# Substitutions in a minibinder against a MarR family regulator

The target was a DNA-binding MarR family transcriptional regulator from Actinomycetes.

Target sequence: MSDTPDQEAVARVWSAMYDLVLRQEDRRKEVAETLGVSFFRVKALRRLLAGPKTMRELTADLSTDKPYTTLMVDDLEQRGYVTRSVSPDDRRSKIVTLTPAGTAAAEAAERILARPPRSMLALDPGDLATLDRIMTSLRTPS

Starting binder: SDDEQDVSPGSPRARYSPRENRRNDETRRRIEENYRRRYAEARRRLDELQAVARSPREGLSEEERRARERLLAEKQREFAEALAAYFKLAD

Co-folded model of the target and the binder:
């Protein structure tokens, strides 16, 4: 029997944490249903929480093309989530900005995506307190 | 398939030709397919990693233990790469 730290148990616990994160994929579907727009359009709204972006910047951030970005921004503008204005630095460039409704939609998406897994919410109080203590220790640099 | 779109009179689709709409539908489908593919790959690599991590350690020779350790490290690298590709697209 080994007296050294069990590296296999560490690997199992680490991969279980990733498994829990990956199981949150259903959050994408919930966001789309709640907001009534595709998850890709929600991704655009979330990018704009960091501030206004030109159409070029948004196209690059989303790794797509200008025609599709235009279609998407047209839809978001019609829904009242964004506005477009002329760039102060280049009158040919449009700047996309969240409206208050767009900000609220992006923030609602963030809340859904941030919800912890149900199994975590089902922990009894003693186990949760132990897990909290362990996770706090792991986050402290050694 | 997710190529169905809202075509109400006020929708952005009304602003574009049928050809432009088909092109935009193709772009949408490619984006969605890439997302699903990368998620499935990340999931598959995680399952492979977990299978190696759970495989029996008892009765292995020293050479077999080293081979198992090398395989585990390989699966960890493969999973890390797949996960990074998924998060780059999903985030």
């Amino acid at each position: 029997m080994s007296d050294t730290p069990d590296q296999e148990a560490v690997a199992r616990v680490w991969s279980a944490m990733y498994d829990l994160v990956l199981r949150q994929e259903d959050r994408r579907k919930e966001v789309a249903e709640t907001l009534g727009v595709s998850f890709f359009r929600v991704k655009a709204l979330r990018r704009l929480l960091a501030g206004p972006k030109t159409m070029r910047e948004l196209t690059a951030d989303l790794s797509t093309d200008k025609p599709y970005t235009t279609l998407m921004v047209d839809d978001l503008e019609q829904r009242g989530y964004v506005t477009r204005s002329v760039s102060p630095d280049d009158r040919r460039s449009k700047i996309v900005t969240l409206t208050p409704a767009g900000t609220a939609a992006a923030e609602a998406a963030e809340r859904i995506l941030a919800r912890p897994p149900r199994s975590m919410l089902a922990l009894d109080p003693g186990d949760l307190a132990t897990l909290d203590r362990i996770m706090t220790s792991l986050r402290t640099p050694s | 398939s997710d190529d169905e779109q809202d075509v109400s009179p006020g929708s952005p689709r009304a602003r574009y030709s049928p050809r432009e709409n088909r092109r935009n539908d193709e772009t949408r489908r490619r984006i969605e397919e890439n997302y699903r593919r990368r998620y499935a790959e990340a999931r598959r690599r995680l399952d492979e990693l977990q299978a190696v991590a759970r495989s029996p350690r008892e009765g292995l020779s020293e050479e077999e233990r080293r081979a198992r350790e090398r395989l585990l490290a390989e699966k960890q690298r493969e999973f890390a790469e797949a996960l990074a590709a998924y998060f780059k697209l999903a985030d």

All structures and binding outcomes here were computed, and none was measured in an assay.

## Step 1: R15Q+A42L

R15Q+A42L impaired predicted binding. In the starting baseline, binder loop residue R15 formed a salt bridge with target D74, though near the like-charged target R84, while A42 in helix 1 only grazed target L22. Neutral glutamine could not keep that bridge, but the variant had no reliable pose to show which substitution mattered.

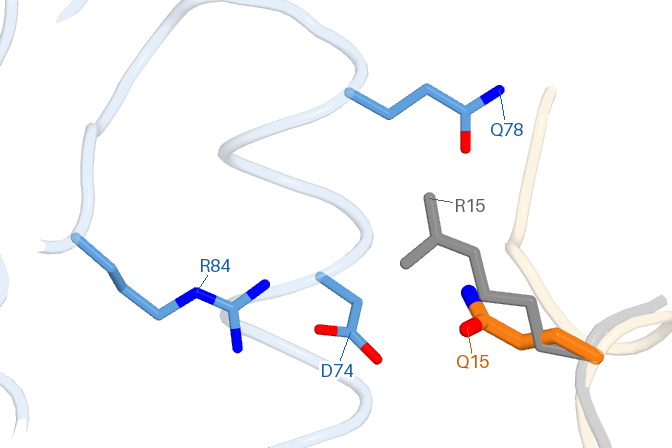
R15Q beside target D74, Q78 and R84, with the old side chain gray, the new one orange and target residues blue. In every panel, a dashed line is a polar contact in that particular model; the discussion ignores those that don't recur across predictions.

## Step 2: Y16K+R57H

Y16K+R57H: a worse binder, as predicted. In the binder's loops, Y16 had rested on target L71 and hydrogen-bonded to target D74, while R57 paired with target D6 and lay against target E8. The variant could not be placed confidently. Losing both the phenol ring and the arginine's charge plausibly loosened two separate patches.

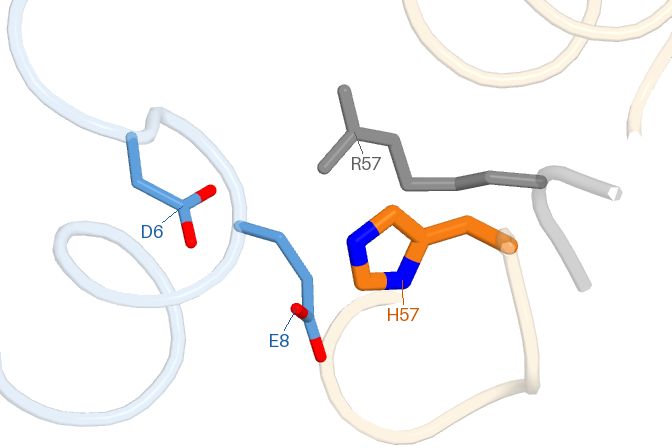
R57H beside target D6 and E8.

## Step 3: R23F+Y39K

Under R23F+Y39K, predicted affinity moved sharply downward. In binder helix 1, R23 had touched target P67, while Y39 covered target L22 and E25 and hydrogen-bonded to that leucine's backbone. Flexible lysine probably replaced the ring poorly, although no trustworthy pose emerged and R23F may have contributed.

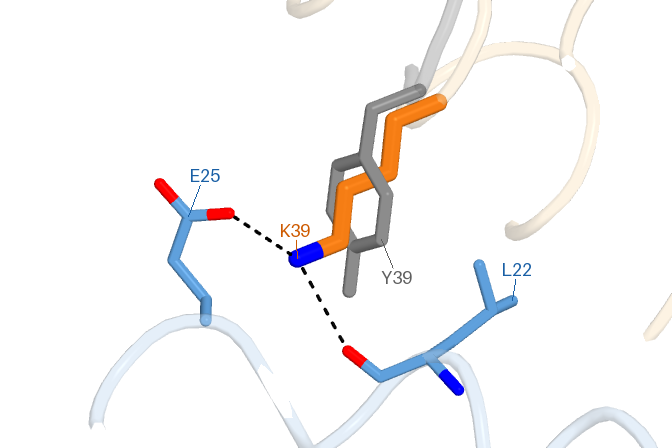
Y39K beside target L22 and E25.

## Step 4: N24F+L89V

N24F+L89V was worth a look, because it improved predicted binding, and it became the baseline. In binder helix 1, N24 had met target Y68 and L71. Phenylalanine kept both and reached target P67, probably suiting this nonpolar patch better than an amide. V89 in helix 2 retained the backbone hydrogen bond to target K43.

Elsewhere, gains included a salt bridge from binder D91 to target R46, while binder Y86 lost its hydrogen bond to target E25. Neither substitution was tested alone.

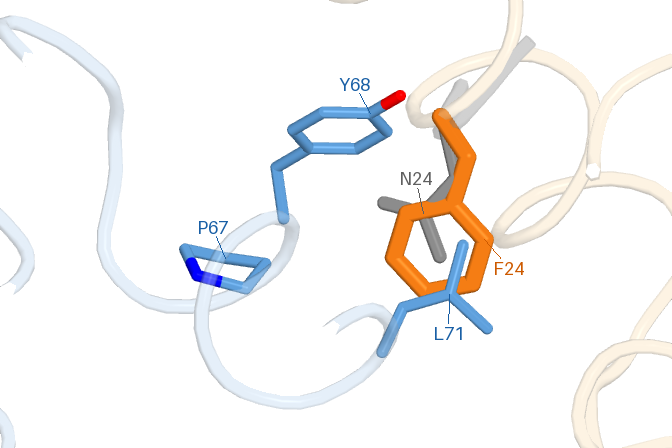
N24F beside target P67, Y68 and L71.

## Step 5: L46A+Y86R

L46A+Y86R: a far worse binder in the prediction. Binder L46 in helix 1 had nestled against target S15, D19 and L22, and Y86 in helix 2 met the same leucine. Shrinking one side chain and charging the other likely undermined this packing, but the variant's placement was uncertain.

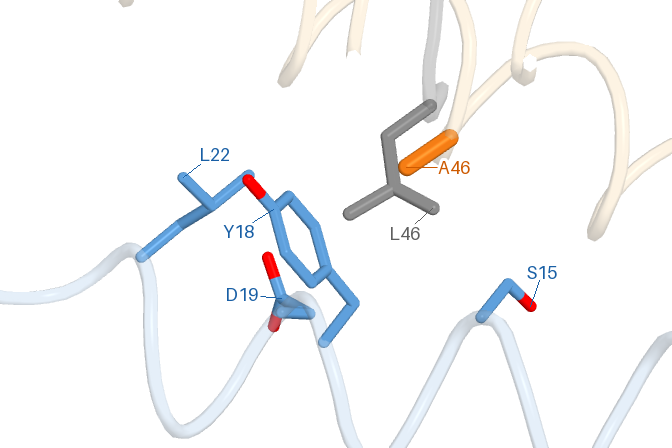
L46A beside target S15, Y18, D19 and L22.

## Step 6: R23E+A53F

Under R23E+A53F, predicted affinity moved sharply upward, and both helix 1 substitutions joined the baseline. Binder A53 had touched only target R12, whereas F53 spread across target E8, A11 and R12. Binder R23 had just brushed target P67, and E23 made no lasting contact.

Binder Q50 gained a hydrogen bond to target D19, while binder L46 and L49 lost some packing. The ring's broader coverage seemed the likelier explanation, though the charge reversal could also have helped.

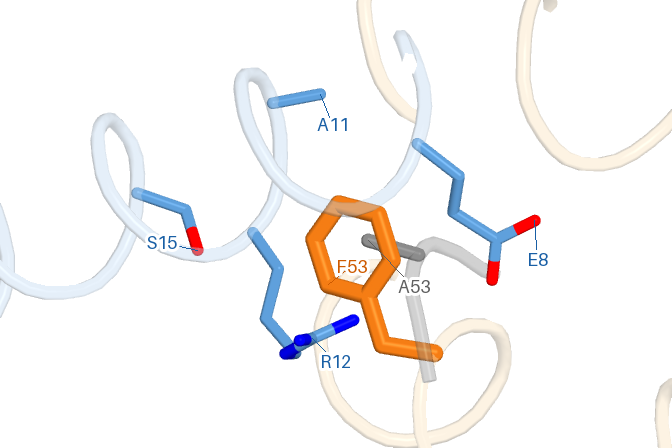
A53F beside target E8, A11, R12 and S15.

## Step 7: E4D+P12W

E4D+P12W weakened modelled binding, so the baseline stood. In the binder's N-terminal loop, D4 gained a salt bridge to target R41 as its neighbour D3 lost one. P12 had sat against target D74, D75 and Q78; tryptophan met target L71 and D75, and binder R13 lost contact with that leucine. The new contacts apparently came at the expense of old ones.

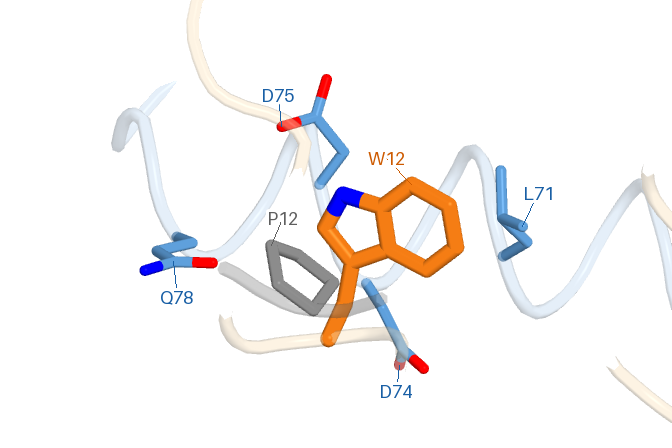
P12W beside target L71, D74, D75 and Q78.

## Step 8: P12D+F53I

P12D+F53I: a much poorer predicted binder. Binder D12 replaced proline's packing with a negative charge near target D75, and binder G10 lost its backbone hydrogen bond to target Q78. I53 kept target A11 and R12 but missed target E8. Repulsion and reduced coverage may have added together.

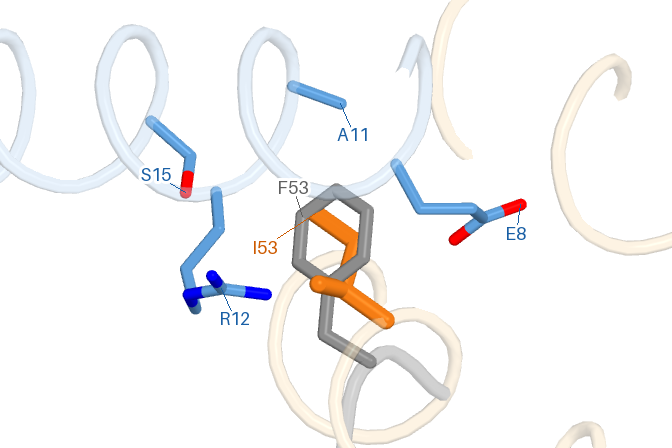
F53I beside target E8, A11, R12 and S15.

## Step 9: L46Y+F53L

Under L46Y+F53L, computed affinity fell steeply. Binder Y46 still met target S15 and D19, and L53 still met target E8, A11 and R12. Binder Q50 switched its hydrogen bond from target D19 to target S15. These modest contact changes did not explain so large a loss.

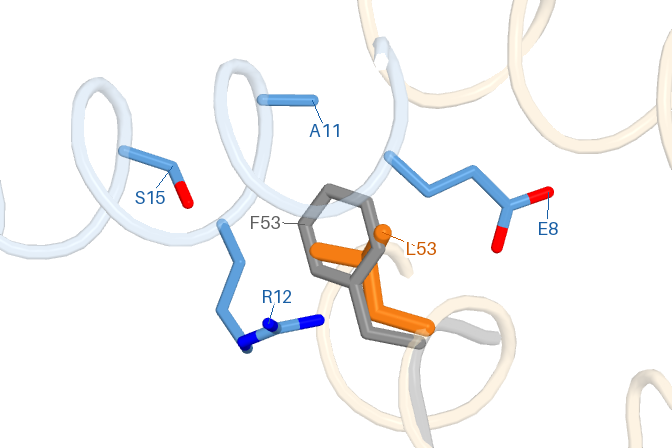
F53L beside target E8, A11, R12 and S15.

## Step 10: Y35H+R57K

Y35H+R57K left predicted binding about the same and was not carried forward. Binder Y35 in helix 1 had packed against and hydrogen-bonded to target E25 and R28. Histidine kept the bond to target E25 and touched target F39. K57 gave up salt bridges to target D6 and E8. New contacts, including a hydrogen bond from binder Y86 to target R28, may have compensated.

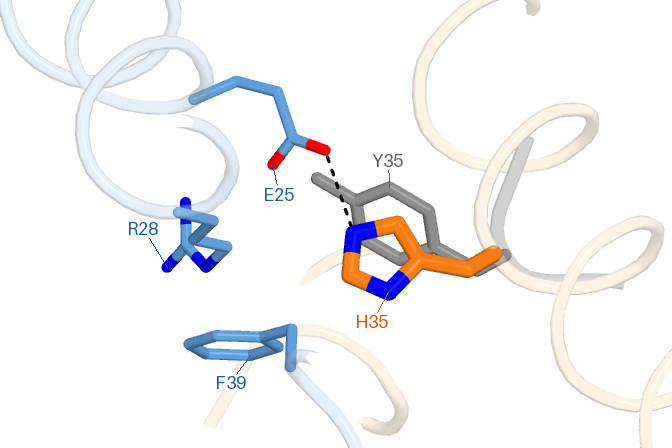
Y35H beside target E25, R28 and F39.

## Step 11: T27E+R43K

T27E+R43K: a far weaker binder, as modelled. In binder helix 1, T27 had hydrogen-bonded to target D65 and leaned on target Y68, while R43 paired with target D19. Both replacements only skimmed the target, the pose shifted, and binder R15 lost its bridge to target D74. Glutamate was possibly repelled by target D65, and lysine did not reproduce arginine's salt bridge despite keeping the charge.

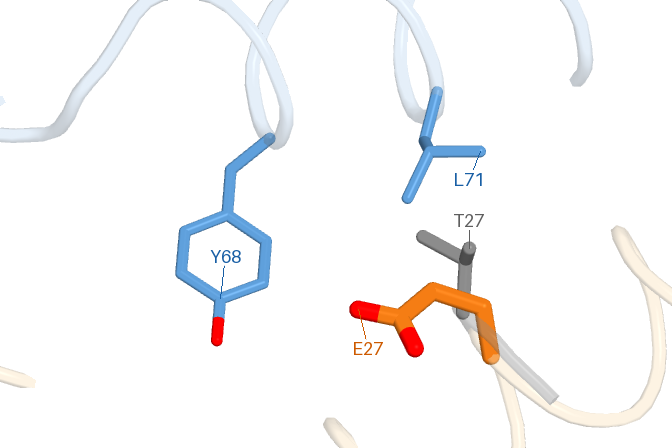
T27E beside target Y68 and L71, with the old binder laid onto the new pose.

## Step 12: Y35W+F79Y

Under Y35W+F79Y, predicted affinity moved downward. Binder W35 lay against target R28 but lost tyrosine's hydrogen bonds to target E25 and R28. Y79 in helix 2 still touched target Y18, while binder Q50 lost its bond to target D19. The missing polar contacts offered a plausible cause.

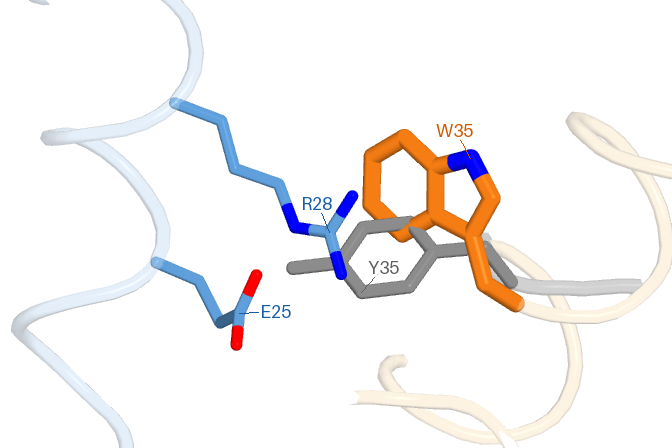
Y35W beside target E25 and R28.

## Step 13: P12W+F53L

P12W+F53L impaired computed binding. Binder W12 touched target L71 and this time hydrogen-bonded to target D75, but binder R13 and Y16 lost that leucine and F24 lost target Y68. L53 no longer reached target E8. As in step 7, the bulky indole may have displaced its neighbours.

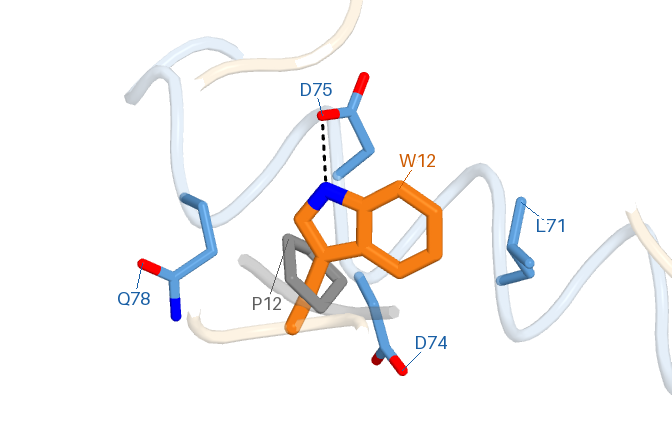
P12W beside target L71, D74, D75 and Q78.

## Step 14: F24Y+Y35E

F24Y+Y35E: a worse predicted binder. Binder Y24 preserved the packing against target P67, Y68 and L71. E35 exchanged tyrosine's contacts for salt bridges with target R28 and K43. Those bridges may not have repaid the loss of the ring, or the added hydroxyl at position 24 may have been costly to bury.

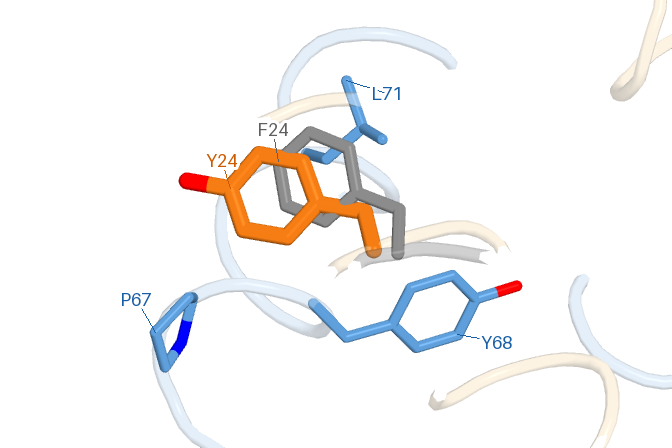
F24Y beside target P67, Y68 and L71.

## Step 15: L46Y+F79S

Under L46Y+F79S, expected affinity dropped sharply. Binder L46 had contacted target S15 and D19, and F79 had rested on target Y18. No dependable pose was obtained. Serine probably sacrificed the aromatic packing, while a second large loss involving L46Y suggested that tyrosine fitted poorly there.

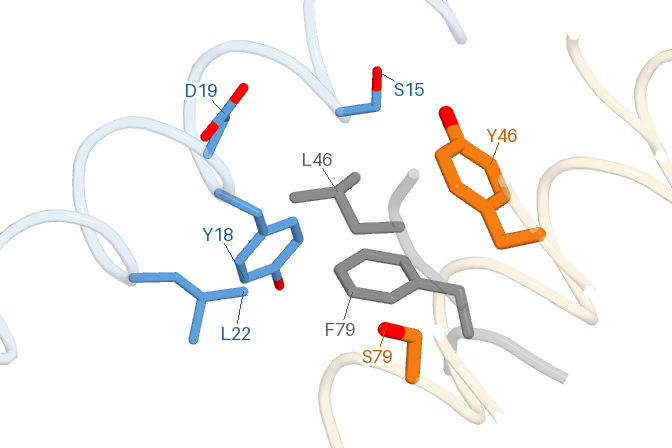
L46Y+F79S beside target S15, Y18, D19 and L22, with the variant laid onto the earlier design's pose.

## Step 16: F53T+D91V

F53T+D91V reduced predicted binding. Binder T53 held target A11 and R12 but lost target E8. At the binder's C-terminus, V91 kept the backbone hydrogen bond to target R47. Contacts elsewhere were both gained and lost, leaving the smaller side chain at 53 a plausible but unproven cause.

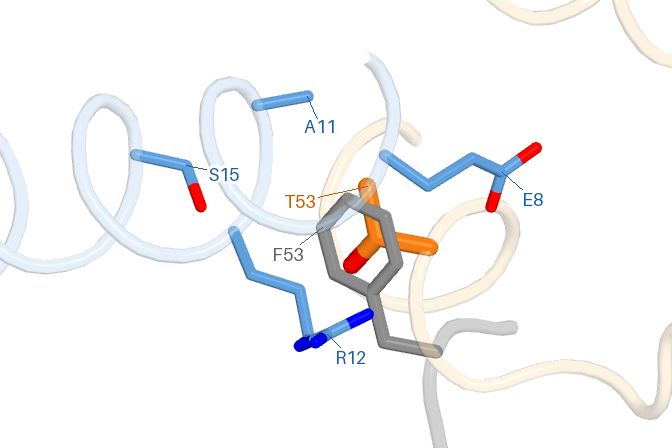
F53T beside target E8, A11, R12 and S15.

## Step 17: P12Y+Y35H

P12Y+Y35H: essentially no change in predicted binding, so the baseline stayed. Binder Y12 kept proline's partners, added target L71, and hydrogen-bonded to target R41 and, through its backbone, target Q78. H35 behaved as in step 10. Lost hydrogen bonds from binder G10 to target Q78 and binder T27 to target D65 perhaps offset the gains.

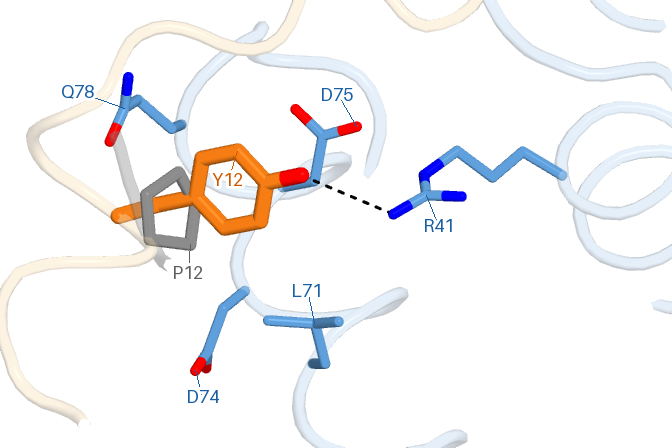
P12Y beside target R41, L71, D74, D75 and Q78.

## The resulting design and the target's preferences

The best design came from step 6 and carried R23E+N24F+A53F+L89V. It had a confidently modelled interface and was predicted to bind far better than the start.

Final binder: SDDEQDVSPGSPRARYSPRENREFDETRRRIEENYRRRYAEARRRLDELQAVFRSPREGLSEEERRARERLLAEKQREFAEALAAYFKVAD

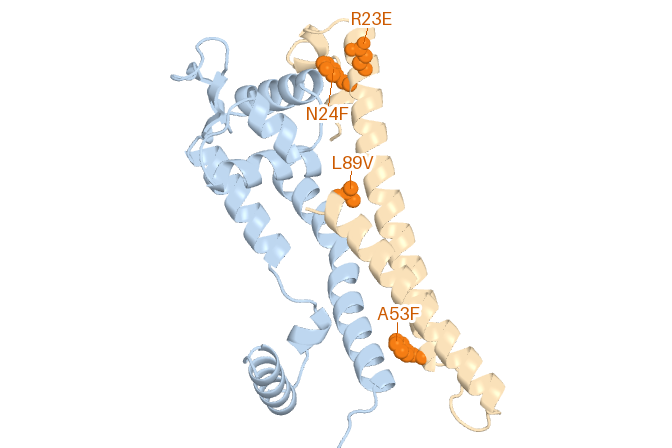
The whole final complex, with the target pale blue, the binder pale orange and side chains that differ from the start as orange spheres.

Because substitutions came in pairs, single-position preferences remained inferences. The predictions favored phenylalanine at binder position 24, against target P67, Y68 and L71, and at 53, across target E8, A11 and R12. Between these, they favored binder T27 bonding to target D65, R43 pairing with target D19, leucine at 46, and tyrosine or histidine at 35 bonding to target E25. Aromatic binder residues Y39, F79 and Y86 covered target Y18 and L22. In the binder loop, proline or tyrosine suited position 12, with R15 and Y16 engaging target D74.

The predictions disfavored variants with acids at binder positions 12, 27 or 35, tryptophan at 12 or 35, lysine at 43, alanine or tyrosine at 46, or smaller nonaromatic side chains at 53.